# Editing a minibinder against the ATP synthase epsilon subunit

The target was the epsilon subunit of bacterial F0F1 ATP synthase.

Target sequence: MQLAIWLPHRLLVKAPCQKVMADSTEGAFTLLPRHIDCVARLVPGILLYLQDGQEHLVAVDEGVLVKCGDEVRVATRQAVLGGDLGELRDRIDREFLARDEWERKVRSAAARLESSLVRRFLEFSKTA

Starting binder sequence: NINEAAEKLYDILMKFLKALQKKAKEEAKKRKENGEDIKELMKKYRKAAAKMFKDYIEVVKELQ

Here is the predicted structure of the unmutated complex.
């Protein structure tokens, strides 16, 4: 099975692997060579791949994973290679999740504003 | 950052202010064609616009 991890500007990882583990919007999952073809939406988390009996860890941001036959392709906004599990979890918390929290807060604010403005427009239209 | 968020929220505000103005202009035209006064309509329009501005300011404050 062949893993490729793409950033917007470059190929970060290209490796043969026996196993890939990642976190999706529907939960953690594992891919083995005989796994059926699939598409998964990734959440910020640790991607693990097994190469030559060695476990490799990659901190990945939001992205998408596509398995097509023997090929596993990942596209993500950001990823960090190397380090131990603690270092990678710290990077996810500081850089990926904190940013996502802010973006979620902005989206929530936008939705609240739109709801309020719709109400005021309808009120004006009703009395006009 | 906060500046980018404020610009996004401002674009939303401007979209609704433009829709409000268009609606008020359409209603003013109908009233003028019927020989009706538009003073009350324009007062309601300005009041609605002021409330929309206030809503925007409050949401931006909550983000800060």
């Amino acid at each position: 099975m062949q893993l490729a991890i793409w950033l917007p500007h470059r190929l970060l990882v290209k490796a043969p692997c026996q196993k890939v583990m990642a976190d999706s919007t529907e939960g953690a999952f594992t891919l083995l060579p005989r796994h059926i073809d699939c598409v998964a939406r990734l959440v910020p988390g640790i991607l693990l791949y097994l190469q030559d009996g060695q476990e490799h860890l990659v901190a990945v941001d939001e992205g998408v994973l596509v398995k097509c036959g023997d090929e596993v392709r990942v596209a993500t906004r950001q990823a960090v290679l190397g380090g131990d599990l603690g270092e990678l979890r710290d990077r996810i918390d500081r850089e990926f999740l904190a940013r996502d929290e802010w973006e979620r807060k902005v989206r929530s604010a936008a939705a609240r504003l739109e709801s309020s403005l719709v109400r005021r427009f309808l009120e004006f239209s009703k009395t006009a | 950052n906060i500046n980018e968020a404020a610009e996004k929220l401002y674009d939303i505000l401007m979209k609704f202010l433009k829709a409000l103005q268009k609606k008020a202009k359409e209603e003013a035209k109908k009233r003028k064609e019927n020989g009706e006064d538009i003073k009350e309509l324009m007062k309601k329009y300005r009041k609605a616009a002021a409330k929309m501005f206030k809503d925007y300011i409050e949401v931006v404050k909550e983000l800060q």

Every structure and binding outcome described here was computed rather than measured.

## 1. K51L

K51L was predicted to destabilize the complex relative to the starting design. In the binder's second helix, K51 lay against target R120, bringing two positive charges together. Leucine kept the contact without the repulsion, but the binder shifted position. The local chemistry did not explain the loss.

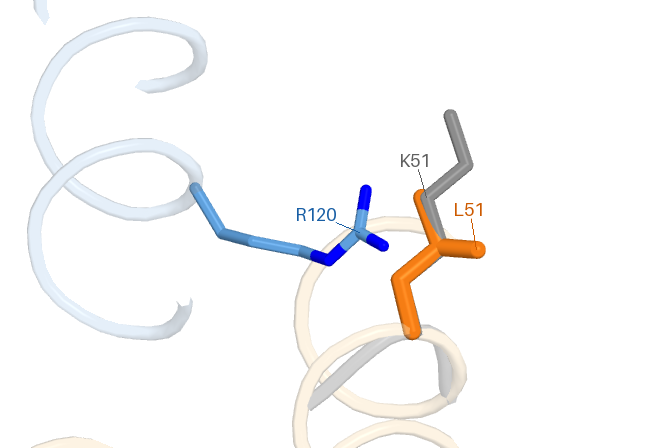
K51L beside target R120, with the old binder overlaid on the new pose, the old side chain in gray, the new one in orange and the target residue in blue. The close-ups each come from a single predicted structure, whose polar contacts are dashed; a bond that most other predictions lack is treated as absent in the text.

## 2. A19K

A19K left predicted affinity essentially unchanged. Both alanine and lysine touched target F121 from the binder's first helix, suggesting that there was room for a longer side chain but no added benefit.

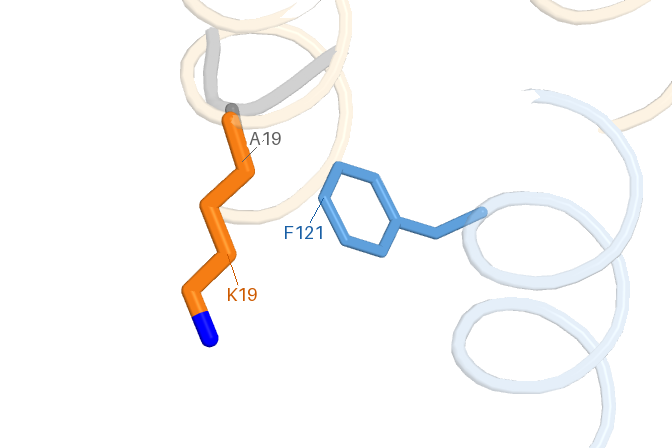
A19K next to target F121.

## 3. A24T

A24T was expected to reduce affinity sharply. The first-helix alanine rested against target F124, whereas threonine only grazed it. The binder moved, and its L41 and K44 also lost that ring. A branched side chain may have been too bulky for the close fit around F124.

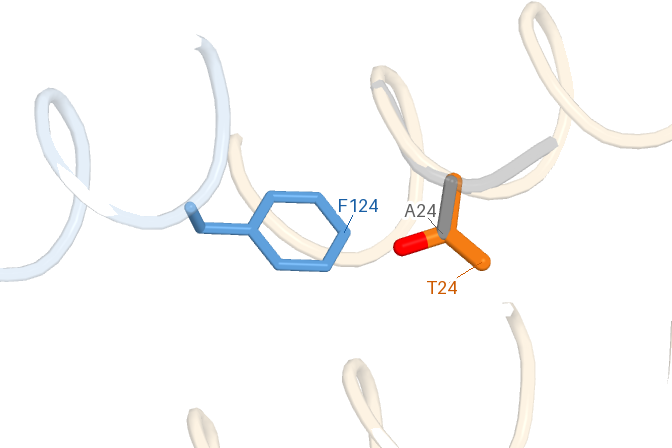
A24T near target F124, with the old binder overlaid on the new pose.

## 4. N1F+K44N+M52V

Together, N1F+K44N+M52V were predicted to destabilize the complex. At the binder's tip, F1 found no stable partner, while N44 in the second helix still touched target F124. Further along that helix, V52 retained target L117 and R120 but lost methionine's contact with F121, and the pose changed. Shorter reach was a plausible cause, although this design did not isolate it.

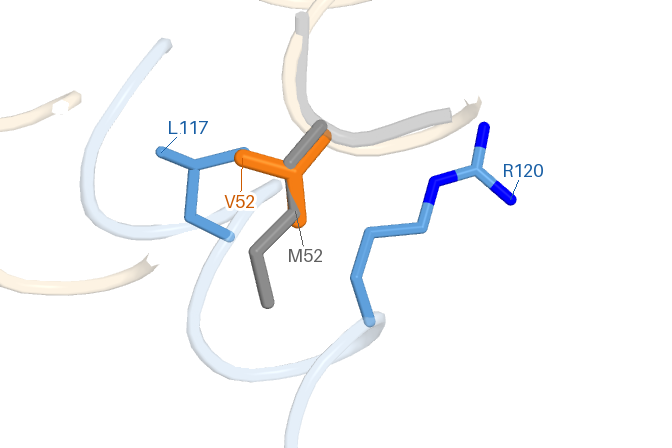
M52V with target L117 and R120, the old binder superimposed on the new pose.

## 5. F16H+K23N+A24S

The first-helix edits F16H+K23N+A24S were expected to reduce affinity. Binder F16 had touched target L117 and V118; histidine gave up V118 and hydrogen-bonded to target E114. Binder N23 kept target F121 but lost F124 and S125, while binder S24 still met F124. In the shifted pose, new polar contacts may not have repaid the lost nonpolar ones, but no single edit could be blamed.

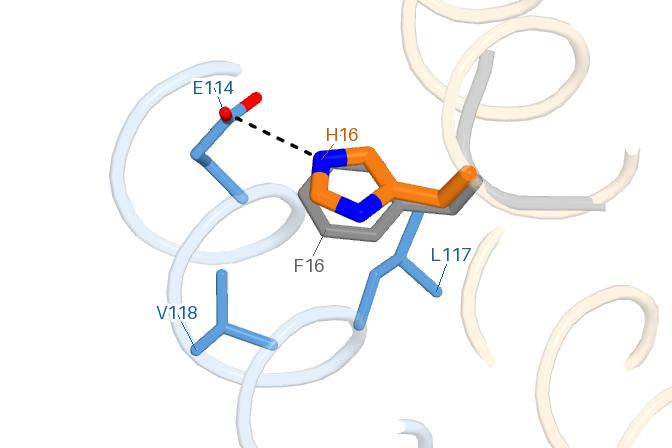
F16H among target E114, L117 and V118.

## 6. N1M

N1M was predicted to destabilize the complex. The binder's terminal asparagine had only brushed target W102, and methionine made no lasting contact. The binder moved and its K15 gained a salt bridge to target E114, so the contacts offered no clear explanation.

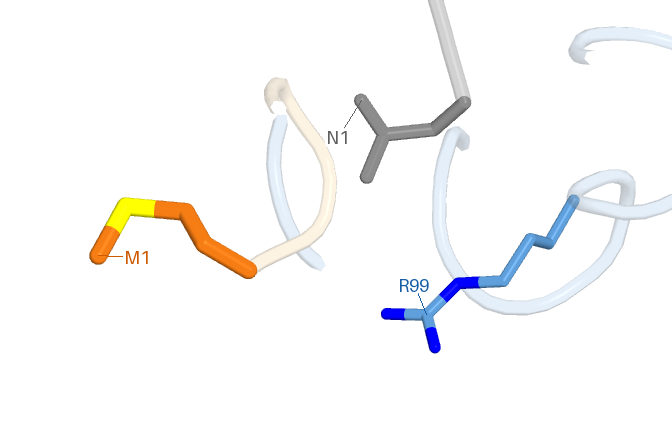
N1M and target R99, with the old binder overlaid on the new pose.

## 7. M52L

M52L was predicted to destabilize the complex severely. Binder M52 had spanned target L117, R120 and F121, but with leucine the binder could not be placed reliably, leaving its new contacts unknown. Alongside the earlier valine design, this suggested that the site suited a long, flexible, unbranched side chain and that hydrophobicity alone was insufficient.

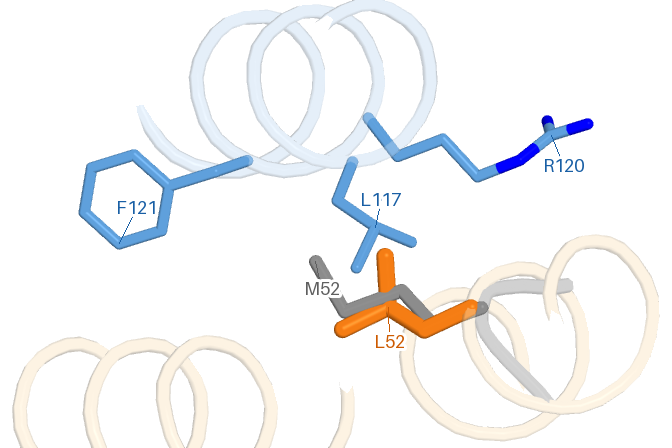
M52L overlaid on the earlier design's pose, beside target L117, R120 and F121.

## 8. D55S

With D55S, expected affinity stayed about the same. The second-helix aspartate had formed a hydrogen bond to target S116 and a salt bridge to target R120; serine kept only the hydrogen bond. The bridge apparently added little, as can happen when water competes for charged groups. The starting design remained the current lead.

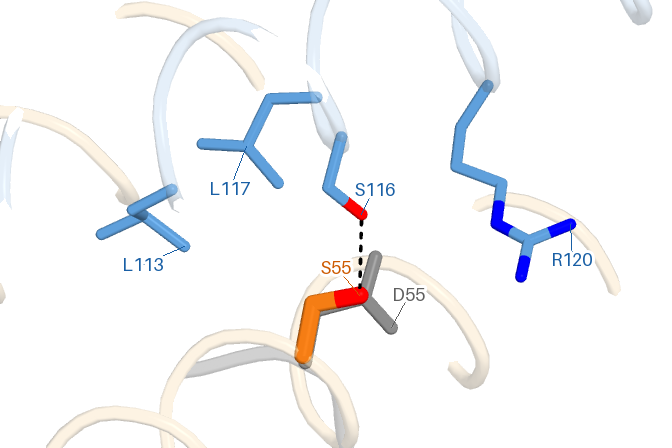
D55S with target L113, S116, L117 and R120.

## 9. I2R+E7Q+F53M

I2R+E7Q+F53M was predicted to stabilize the complex, and this design became the current lead. In the first helix, R2 kept isoleucine's contact with target W102, reached E95 and made a backbone hydrogen bond to D93. Binder E7 had lacked a steady partner, whereas Q7 hydrogen-bonded to both the side chain and backbone of target R77. In the second helix, F53 had also been unengaged, but M53 settled against the target's strands at V64, V66, R73 and A75.

The binder repositioned, bringing its N3 and A6 against target H9 and P8, respectively. Engaging strands and loops in addition to the target's helical surface probably helped, though the credit could not be divided among the edits.

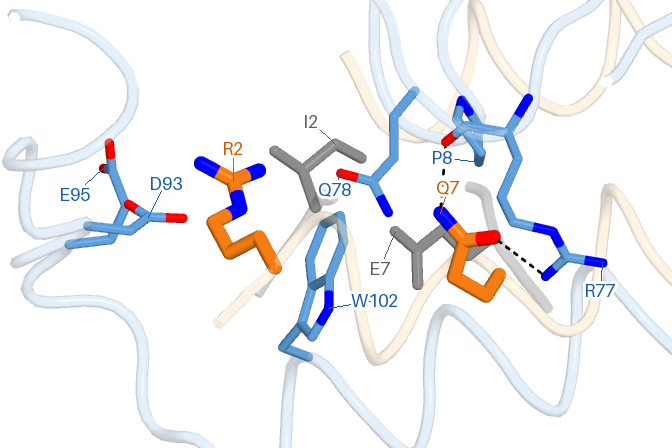
I2R and E7Q with target residues including R77, D93, E95 and W102, the old binder overlaid on the new pose.

## 10. K23R

K23R made no appreciable difference to predicted stability and was not kept. From the first helix, arginine preserved lysine's contacts with target F121 and F124 but lost S125. Either long side chain seemed able to lie along the two rings.

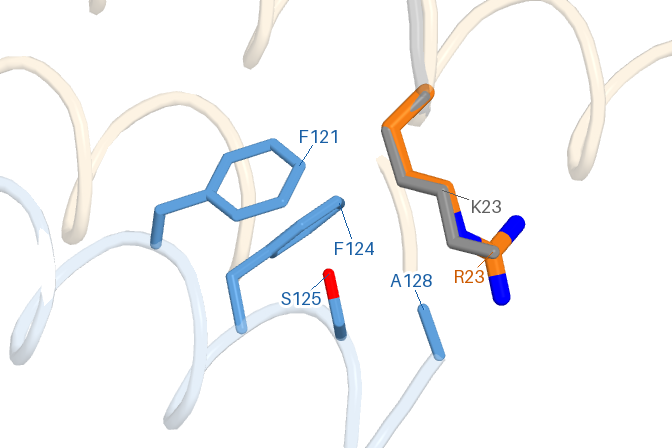
K23R near target F121, F124, S125 and A128.

## 11. I57E

I57E was expected to enhance affinity and was carried into the current lead. The second-helix isoleucine had touched target W6 and R73. Glutamate kept both contacts while adding a hydrogen bond to W6 and a salt bridge to R73. Its carboxylate probably suited the tryptophan's ring NH and the arginine's positive charge, neither of which isoleucine could satisfy.

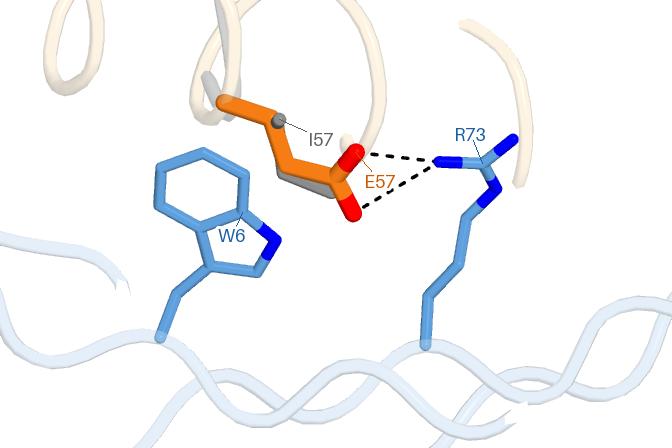
I57E beside target W6 and R73.

## 12. K54P

K54P was predicted to destabilize the complex. Binder K54 had leaned on target R73 despite their like charges, and proline scarcely reached it. Neighboring binder residues M53 and D55 lost packing against target A75 and R120, respectively. Proline lacks a backbone NH and may have distorted the second helix.

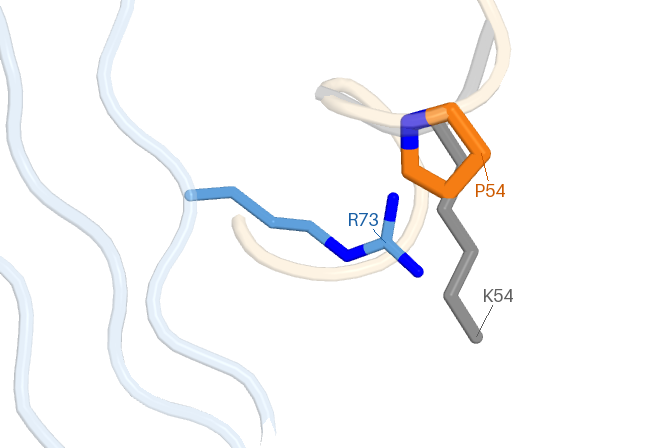
K54P next to target R73.

## 13. L20G

L20G was expected to reduce affinity. The first-helix leucine had pressed against target F124, whereas glycine made only glancing contact with F121 and F124. Binder K23 also lost F121. Removing the side chain likely left a gap in the nonpolar packing, and glycine tends to loosen helices.

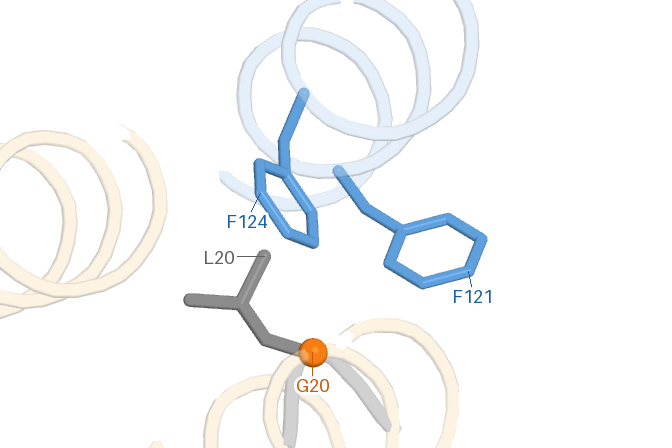
L20G with target F121 and F124.

## 14. Q7F

Q7F was predicted to destabilize the complex greatly. Phenylalanine touched target P8 and R77 but could not reproduce glutamine's hydrogen bonds to R77. Binder N3 also lost its bonds to target H9 and the R77 backbone. This patch appeared to depend on a polar network that a nonpolar ring could not replace.

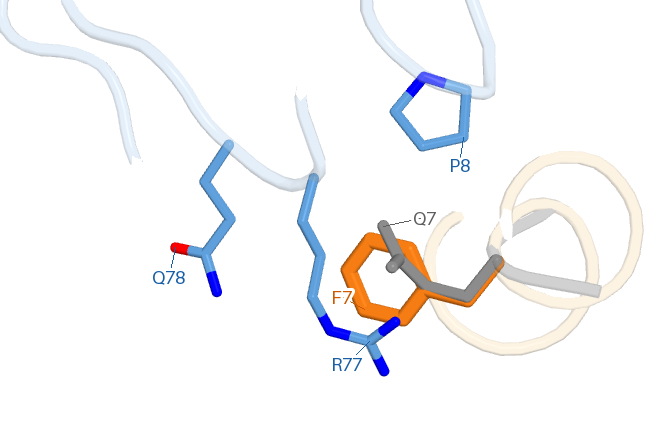
Q7F among target P8, R77 and Q78.

## 15. K23R+A48T+K54Q

A large reduction in affinity was expected from K23R+A48T+K54Q. Binder R23 again lost target S125. In the second helix, T48 added target R120 to alanine's contact with F124, and Q54 stayed against target R73 without the repulsion. Binder D55 and V59 lost packing against target R120 and A109, respectively. Since K23R had been neutral on an earlier lead, the other edits or the combination were likelier causes.

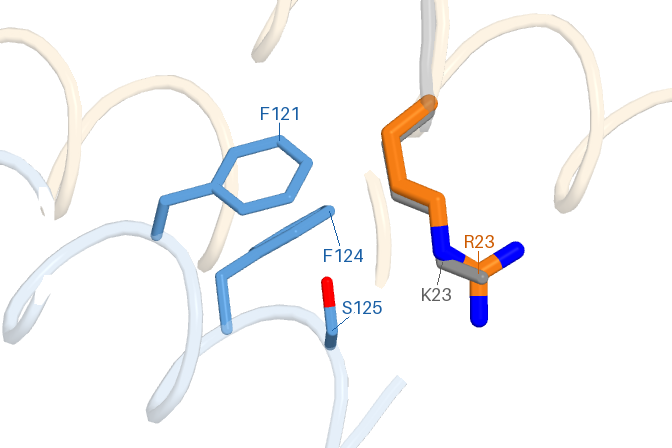
K23R beside target F121, F124 and S125.

## 16. Y10Q+L13V+M14I

Y10Q+L13V+M14I, all in the first helix, was predicted to destabilize the complex strongly. Binder Y10 had covered target P8, E62, G63, A75, T76 and R77; glutamine kept only E62. Binder V13 made firmer contact with target L117, and binder I14 added target V39 and R41 to V64. The pose changed, and binder N3 lost its hydrogen bonds. Losing tyrosine's broad surface was a plausible cause, but it was not tested alone.

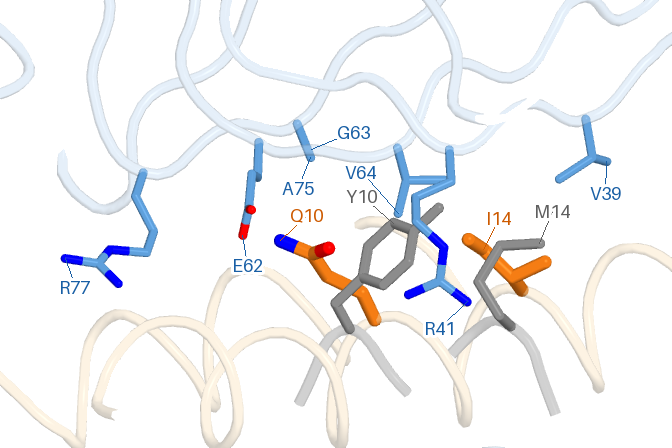
Y10Q and M14I with target V39, R41, E62, G63, V64, A75 and R77.

## 17. L20Q

L20Q was expected to reduce affinity steeply. Glutamine still touched target F124, but binder L41 lost that ring and binder K23 lost target F121. As with glycine, replacing leucine disturbed nearby contacts, suggesting that this aromatic patch needed both bulk and nonpolar character from the binder.

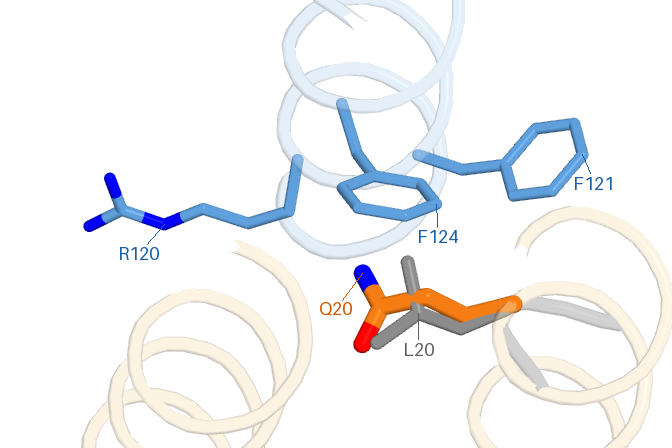
L20Q near target R120, F121 and F124.

## 18. E62D

Predicted affinity held roughly steady with E62D, which was not carried forward. Near the end of the binder's second helix, both glutamate and the shorter aspartate formed a salt bridge with target R112, so either length appeared adequate.

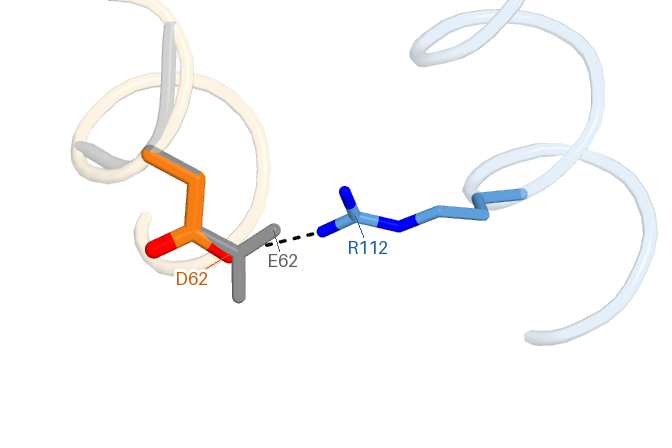
Binder E62D beside target R112.

## The best design and what the target wants

The best design carried I2R+E7Q+F53M+I57E. Its interface was modelled with confidence, and the edits together were expected to enhance affinity greatly over the start.

Final binder sequence: NRNEAAQKLYDILMKFLKALQKKAKEEAKKRKENGEDIKELMKKYRKAAAKMMKDYEEVVKELQ

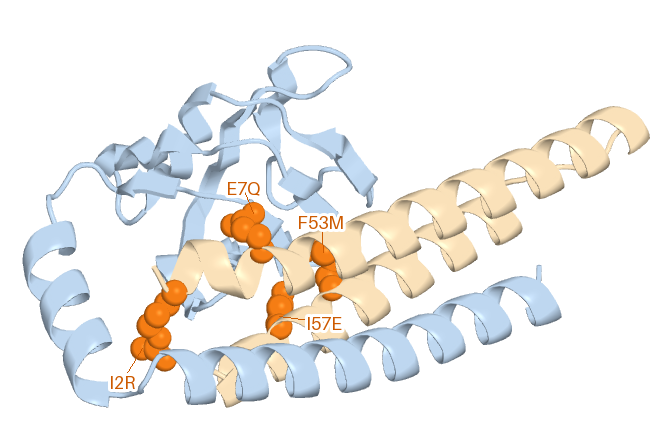
The whole final complex, with the target in pale blue, the binder in pale orange and the side chains that differ from the start as orange spheres.

The predictions favored a binder that engaged two target surfaces at once. On the helical surface, target L113, L117, F121 and F124 were met by largely nonpolar binder residues. Single edits supported a flexible methionine at binder position 52, a bulky nonpolar leucine at 20 and a small alanine at 24. Evidence for binder F16 came only from its contacts and a combined design.

On the target's strands and loops, the predictions favored matched polar groups: glutamine at binder position 7 to hydrogen-bond with target R77, and glutamate at 57 to pair with target W6 and R73. Binder Y10 and M53 supplied broad packing there, although neither was edited alone.

Binder positions 19, 23, 55 and 62 tolerated the single edits tried. The predictions disfavored branched side chains at 24 and 52, glycine or glutamine at 20, phenylalanine at 7 and proline at 54. Removing a like-charge pairing at 51 or 54 brought no predicted gain in the designs tested. Overall, they favored adding complementary contacts while preserving the close fit around target F121 and F124.